Interface mutations in a minibinder designed against an EthD domain-containing protein

The target, an EthD domain-containing protein from Pseudomonadota, is represented by this sequence: MKHLCVVLTEPTQGKAAEFDSYYENVHLDEVLATTGWESAQRFVLTDQNGQKYPLPYLALYEIEAPAPSVVIRKMNDTRAKRPQSESLNRRPAAVWVFSATGPKHRRKADPG

The starting design is a minibinder of 68 residues: MKYTKESVDNFIKFISRRIKAGELTEKQLKKKIAALREIVKKDLPKERKQYEKEFDKLEKLFEEKQKQ

The predicted pose of the binder on its target:
């Protein structure tokens, strides 16, 4: 069963460059290494329509696990193995877990 | 919170796996090593020489993978 862990973050004031380097070059790999999760990718908010999105940076983890409780337990059980940079502002940071309800829909290349 | 030898070793092992799987570019590897070098300098200064050898091994592993 596929799940997504969605993490919204922002840098500590004045530490945006340090935050970017830490997150991209260390933190994503740390999460994957300690959890065994499948993949991780960072995104930045570039546009929005409707309700304002609360934080400017997204880390998206793809996870294969038999149930959402397994994902949450793994996250909690491994958190202490990951030091955290002061460049990440922890106060507003938020984490959500989403579970797939159906198969992935794909667009194949147009028939020629 | 400080990085430990165990946490850095586990990170290096994971990066080795990503190199073997063909998941990293040279630019990505150099940035990860640079970031890890700063972590070792700050939190594990007595192990600097040992970890520089580990970083060299990662770069050699990357070079070997590129030849395949």
């Amino acid at each position: 069963m596929k799940h997504l862990c969605v993490v919204l973050t922002e840098p500590t004031q004045g530490k945006a460059a340090e935050f970017d380097s830490y997150y991209e070059n260390v933190h994503l790999d740390e999460v994957l290494a300690t959890t065994g999760w499948e993949s991780a990718q960072r995104f930045v908010l570039t546009d929005q329509n409707g309700q304002k999105y609360p934080l400017p940076y997204l880390a998206l983890y793809e996870i294969e696990a038999p149930a959402p409780s397994v994902v949450i337990r793994k996250m909690n059980d491994t958190r202490a193995k990951r030091p955290q940079s002061e460049s990440l502002n922890r106060r507003p940071a938020a984490v959500w877990v989403f579970s797939a309800t159906g198969p992935k829909h794909r667009r194949k290349a147009d028939p020629g | 919170m400080k990085y430990t030898k165990e946490s850095v070793d586990n990170f290096i092992k994971f990066i080795s796996r990503r190199i073997k799987a063909g998941e990293l570019t040279e630019k990505q590897l150099k940035k990860k090593i640079a970031a890890l070098r700063e972590i070792v300098k700050k939190d594990l200064p007595k192990e600097r020489k040992q970890y520089e050898k580990e970083f060299d091994k990662l770069e050699k592993l990357f070079e070997e993978k590129q030849k395949q």

The site centres on a helical stretch of the target, where the acidic Glu24, Asp29 and Glu30 lie among the polar Asn25 and the nonpolar Val26, Leu32 and Ala33. A nearby target loop adds Pro83 and Gln84. The binder meets this surface with its N-terminal loop and first two helices.

All structures and binding outcomes described here are computed, not measured. Each variant is made from, and compared with, the best binder so far, called the parent sequence.

1. The model indicates that mutating tyrosine 3 to glutamate greatly weakens the interface. In the binder's N-terminal loop, Tyr3 hydrogen-bonds to target Glu30 and rests against both that residue and Pro83, whereas the variant cannot be placed reliably. Losing the ring and setting one carboxylate beside another are both plausible causes. Tyr3 is retained.

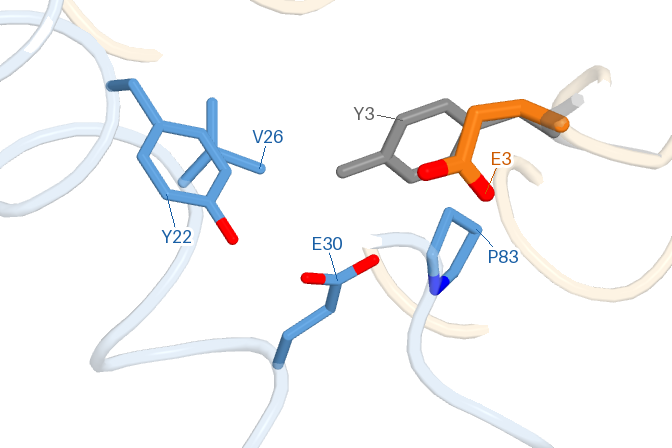
Tyrosine 3 (gray) to glutamate (orange), overlaid on the parent's pose, with target Tyr22, Val26, Glu30 and Pro83 in blue. The close-ups each come from a single predicted structure, whose polar contacts are dashed; the text goes by what most predictions agree on, which may be fewer bonds.

2. With lysine 32 mutated to arginine, the target is predicted to be engaged less well than by the parent sequence. From the binder's second helix, Lys32 forms a salt bridge with target Asp29, lies against Asn25 and hydrogen-bonds to the Glu24 backbone. Arginine keeps only the salt bridge, and binder Ile15 also loses contact with Asp29. The broader guanidinium group seems to fit less well despite its equal charge, and lysine stays.

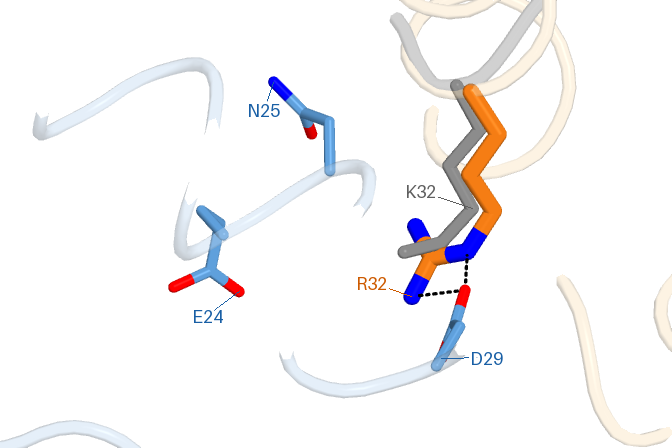
Lysine 32 to arginine, with target Glu24, Asn25 and Asp29.

3. Phenylalanine 14 to glutamate is computed to be highly unfavorable for binding. Phe14, in the binder's first helix, covers target Asp29, Leu32 and Ala33, and the variant has no dependable binding geometry. A carboxylate is probably ill suited to a partly nonpolar patch that already holds an acid. The mutation is dropped.

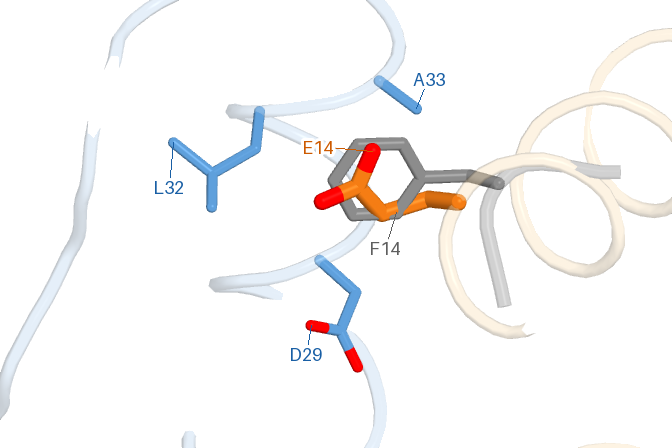
Phenylalanine 14 to glutamate, beside target Asp29, Leu32 and Ala33.

4. The lysine 32 to tyrosine form of the binder is expected to grip the target far less tightly. Its placement is uncertain, but a neutral ring cannot reproduce lysine's salt bridge to target Asp29. Together with the arginine result, this suggests that the position needs both positive charge and a slender chain. Lysine again stays.

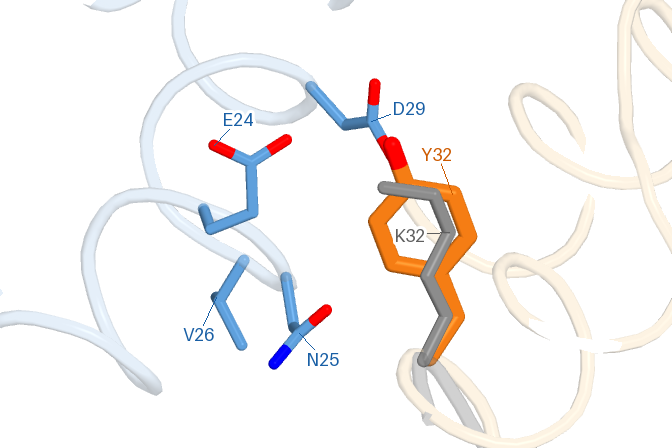
Lysine 32 to tyrosine, overlaid on the parent's pose, with target Glu24, Asn25, Val26 and Asp29.

5. Computed against the parent sequence, methionine 1 to serine together with glutamate 47 to leucine is positive for binding. Binder Met1 leans on target Ala80 and Pro83, while serine instead hydrogen-bonds to the Gln84 backbone. Binder position 47, in a loop, has no lasting target contact before or after, and binder Lys32 loses its hydrogen bond to target Glu24. A small polar residue may suit the backbone of the target loop, but neither mutation can be credited separately. Both are carried forward.

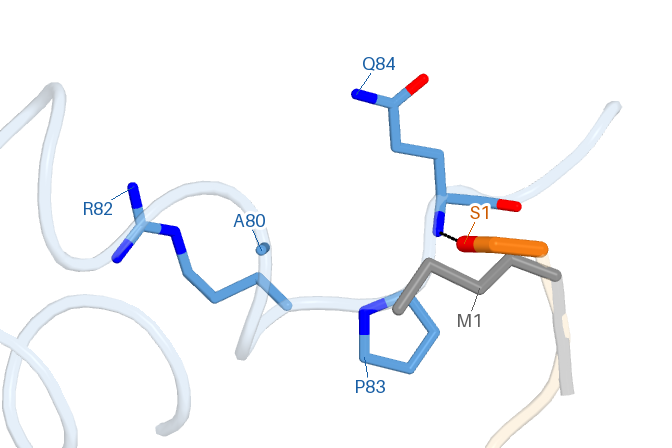
Methionine 1 to serine, near target Ala80, Arg82, Pro83 and Gln84.

6. According to the model, tyrosine 3 to lysine likely diminishes binding severely. The tyrosine's contacts with target Glu30 and Pro83 give way to an uncertain arrangement, although lysine could in principle pair with Glu30. Since both charges fare badly here, the ring and its hydroxyl probably matter more than electrostatics. Tyrosine is kept.

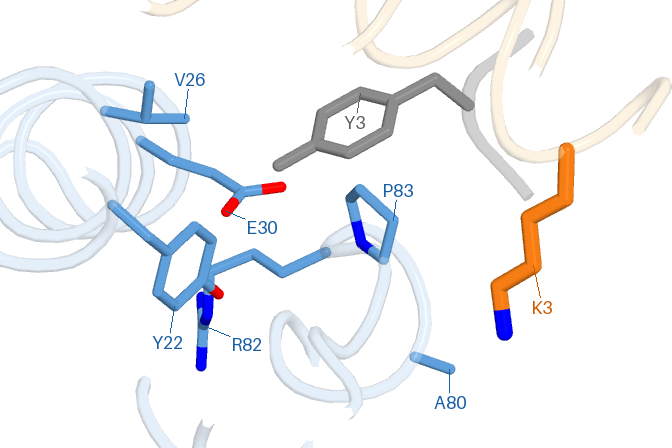
Tyrosine 3 to lysine, among target residues including Val26, Glu30 and Pro83.

7. The model suggests that lysine 53 to arginine leaves the interface essentially intact. Neither side chain makes sustained contact with the target from the binder's third helix, which is consistent with a neutral exchange. The parent sequence is unchanged.

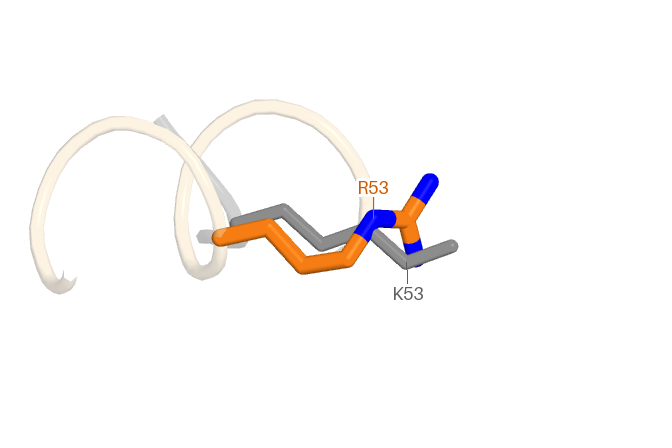
Lysine 53 to arginine, with no target residue near enough to draw.

8. With isoleucine 39 mutated to threonine, predicted engagement of the target is far poorer than in the parent sequence. Ile39, in the binder's second helix, sits against target Val26, and the variant finds no convincing position. Threonine is also branched but is smaller and polar, so the loss of hydrophobic contact is a likely cause. Isoleucine remains.

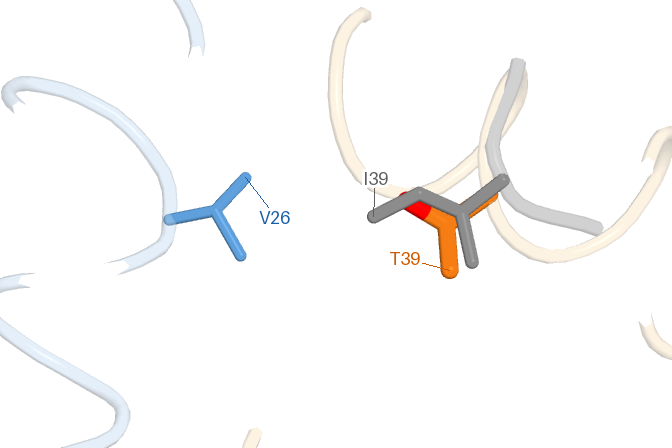
Isoleucine 39 to threonine, with target Val26.

9. Isoleucine 15 to methionine, combined with isoleucine 39 to threonine, is predicted to be strongly unfavorable. In the parent sequence, Ile15 of the first helix touches target Asp29 and Ile39 touches target Val26, but the double variant cannot be positioned with confidence. Threonine alone is already very damaging, so all that can be said of methionine is that it provides no rescue. Neither is adopted.

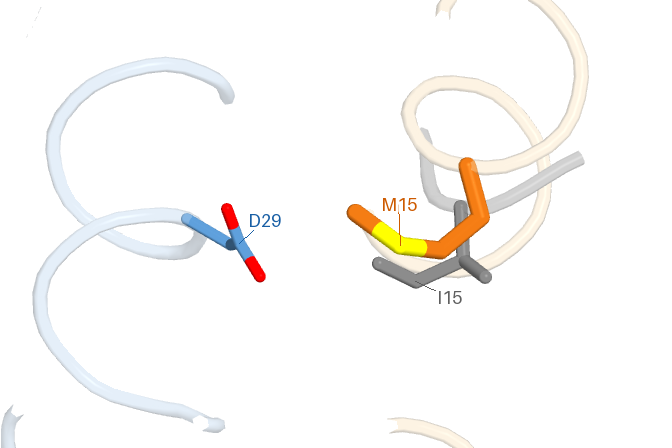
Isoleucine 15 to methionine, with target Asp29.

10. The isoleucine 39 to glutamate form is modelled as holding the target much less tightly. No reliable arrangement emerges once the nonpolar partner of target Val26 becomes an acid. As with threonine, polarity appears unwelcome here, and the acidic site may also repel the added charge. The variant is discarded.

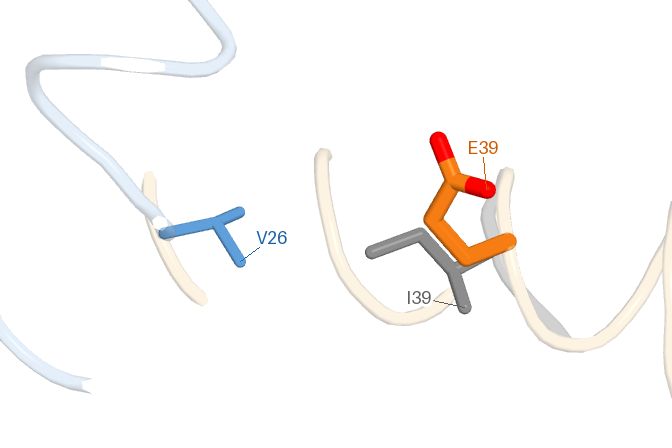
Isoleucine 39 to glutamate, overlaid on the parent's pose, with target Val26.

11. Relative to the parent sequence, the computed effect of lysine 2 to tryptophan is negative for binding. Lys2, in the binder's N-terminal loop, only grazes target Pro83, and tryptophan merely brushes Pro83 and Gln84. Binder Lys42 gains a salt bridge with target Glu86. These contacts do not explain the decline, and Lys2 stays.

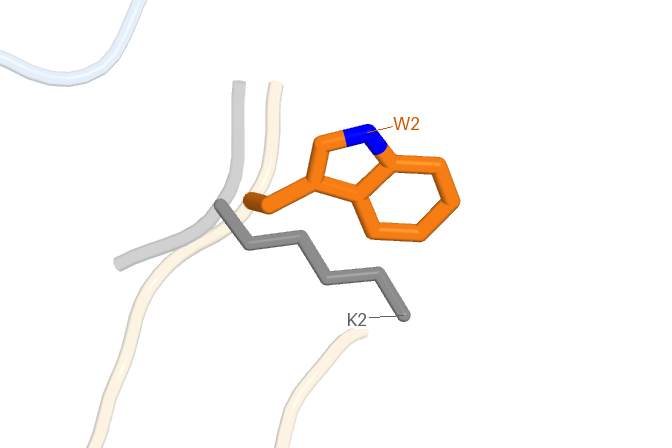
Lysine 2 to tryptophan, with no target residue within drawing range.

12. Judging from the model, phenylalanine 11 to arginine likely reduces binding sharply. In the parent sequence, Phe11 of the first helix spans target Val26, Asp29 and Glu30, while arginine contacts only Glu30 and forms a salt bridge with it. Binder Tyr3 gains contact with target Val26, and binder Ile15 loses target Asp29. The salt bridge may not repay the cost of confining a long, charged side chain in the interface. The mutation is rejected.

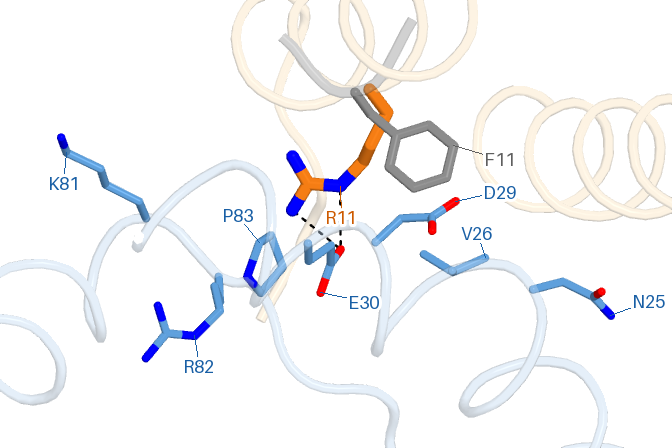
Phenylalanine 11 to arginine, among target residues including Val26, Asp29 and Glu30.

13. In the model, lysine 2 to arginine leaves the interface about as strong as before. Either residue only skims target Pro83, as expected for a conservative exchange at the edge of the site. The parent sequence keeps its lysine.

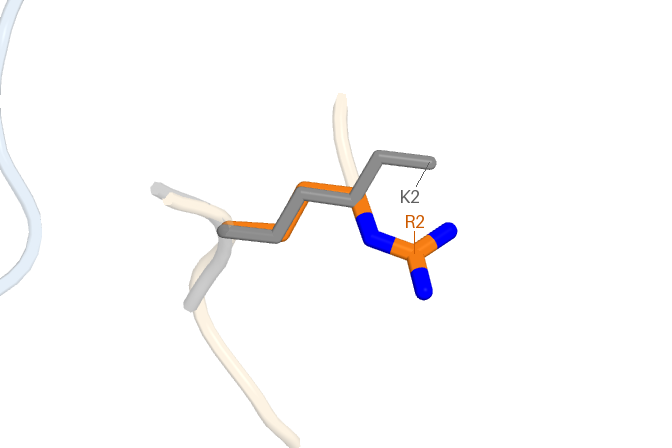
Lysine 2 to arginine, with no target residue close enough to show.

14. With lysine 42 mutated to arginine, the target is predicted to be engaged better than by the parent sequence. Lys42, in the binder's second helix, makes marginal contact with target Glu86, and arginine has no persistent target contact, so the contacts leave the gain unexplained. Arg42 joins the parent sequence.

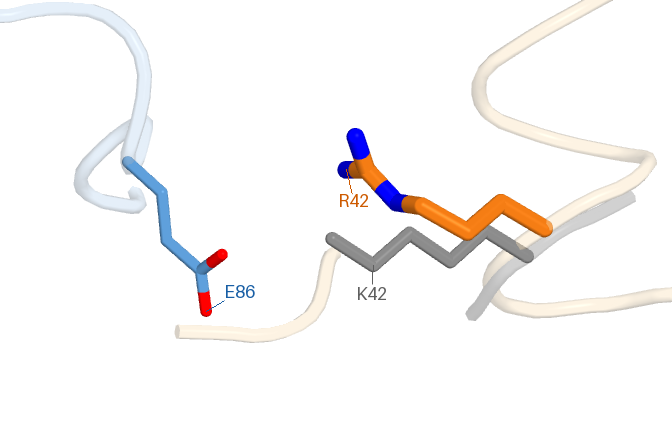
Lysine 42 to arginine, with target Glu86.

15. Phenylalanine 11 to isoleucine is computed to be highly favorable for binding. Of the ring's contacts with target Val26, Asp29 and Glu30, isoleucine keeps only Glu30. Binder Tyr3 now reaches target Val26, and binder Ile15 leaves target Asp29. The same shifts accompany arginine at position 11, so they cannot alone account for the gain. A compact, nonpolar side chain may simply fit better than either a bulky ring or a charge. Ile11 is carried forward.

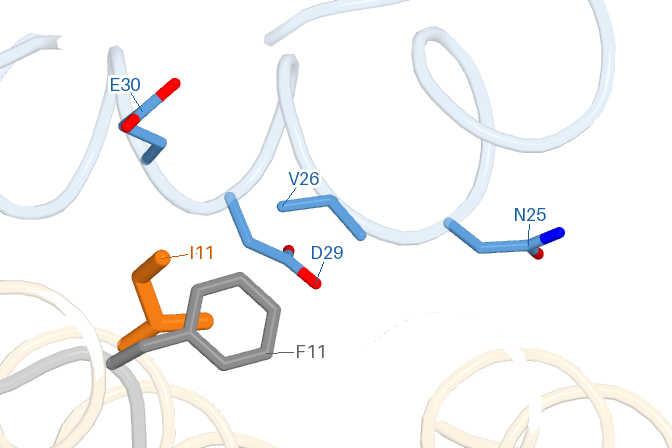
Phenylalanine 11 to isoleucine, with target Asn25, Val26, Asp29 and Glu30.

16. The arginine 18 to asparagine form is expected to grip the target about as tightly as the parent sequence. Arg18, in the binder's first helix, forms a salt bridge with target Asp29, whereas asparagine makes no stable contact. The bridge appears dispensable, perhaps because binder Lys32 also pairs with that aspartate. Arg18 is retained.

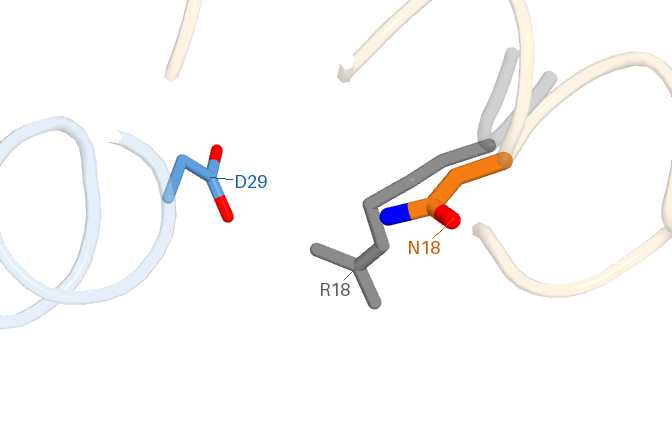
Arginine 18 to asparagine, with target Asp29.

The best design overall is variant 15, which carries Ser1, Ile11, Arg42 and Leu47. Its interface is modelled with confidence, and it is predicted to bind far better than the starting design.

Its sequence is: SKYTKESVDNIIKFISRRIKAGELTEKQLKKKIAALREIVKRDLPKLRKQYEKEFDKLEKLFEEKQKQ

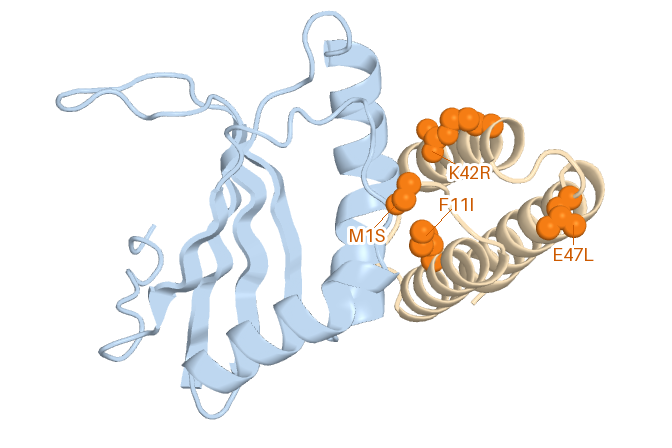
The final complex, with the target pale blue, the binder pale orange and the side chains that differ from the start as orange spheres.

Against this acidic site, the predictions favor well-fitted nonpolar and aromatic side chains, supported by one well-placed positive charge. Binder position 3 prefers tyrosine, which hydrogen-bonds to target Glu30 and lies against Val26 and Pro83. Binder Phe14 suits the target patch of Asp29, Leu32 and Ala33. Position 39 favors a hydrophobic partner for target Val26, which the untested binder Leu36 also touches in the final design. Position 11 does best with the compact isoleucine, and position 32 with a lysine that reaches target Asn25 and Asp29. Binder Arg42 and the pair of Ser1 and Leu47 are also favored, for less certain reasons.

The predictions disfavor charged replacements at binder positions 3, 11 and 14, polar residues at 39, bulkier substitutes for lysine at 32 and tryptophan at 2. Salt bridges alone are a poor guide to predicted binding, since a variant can gain one and fare worse, or lose one at no evident cost.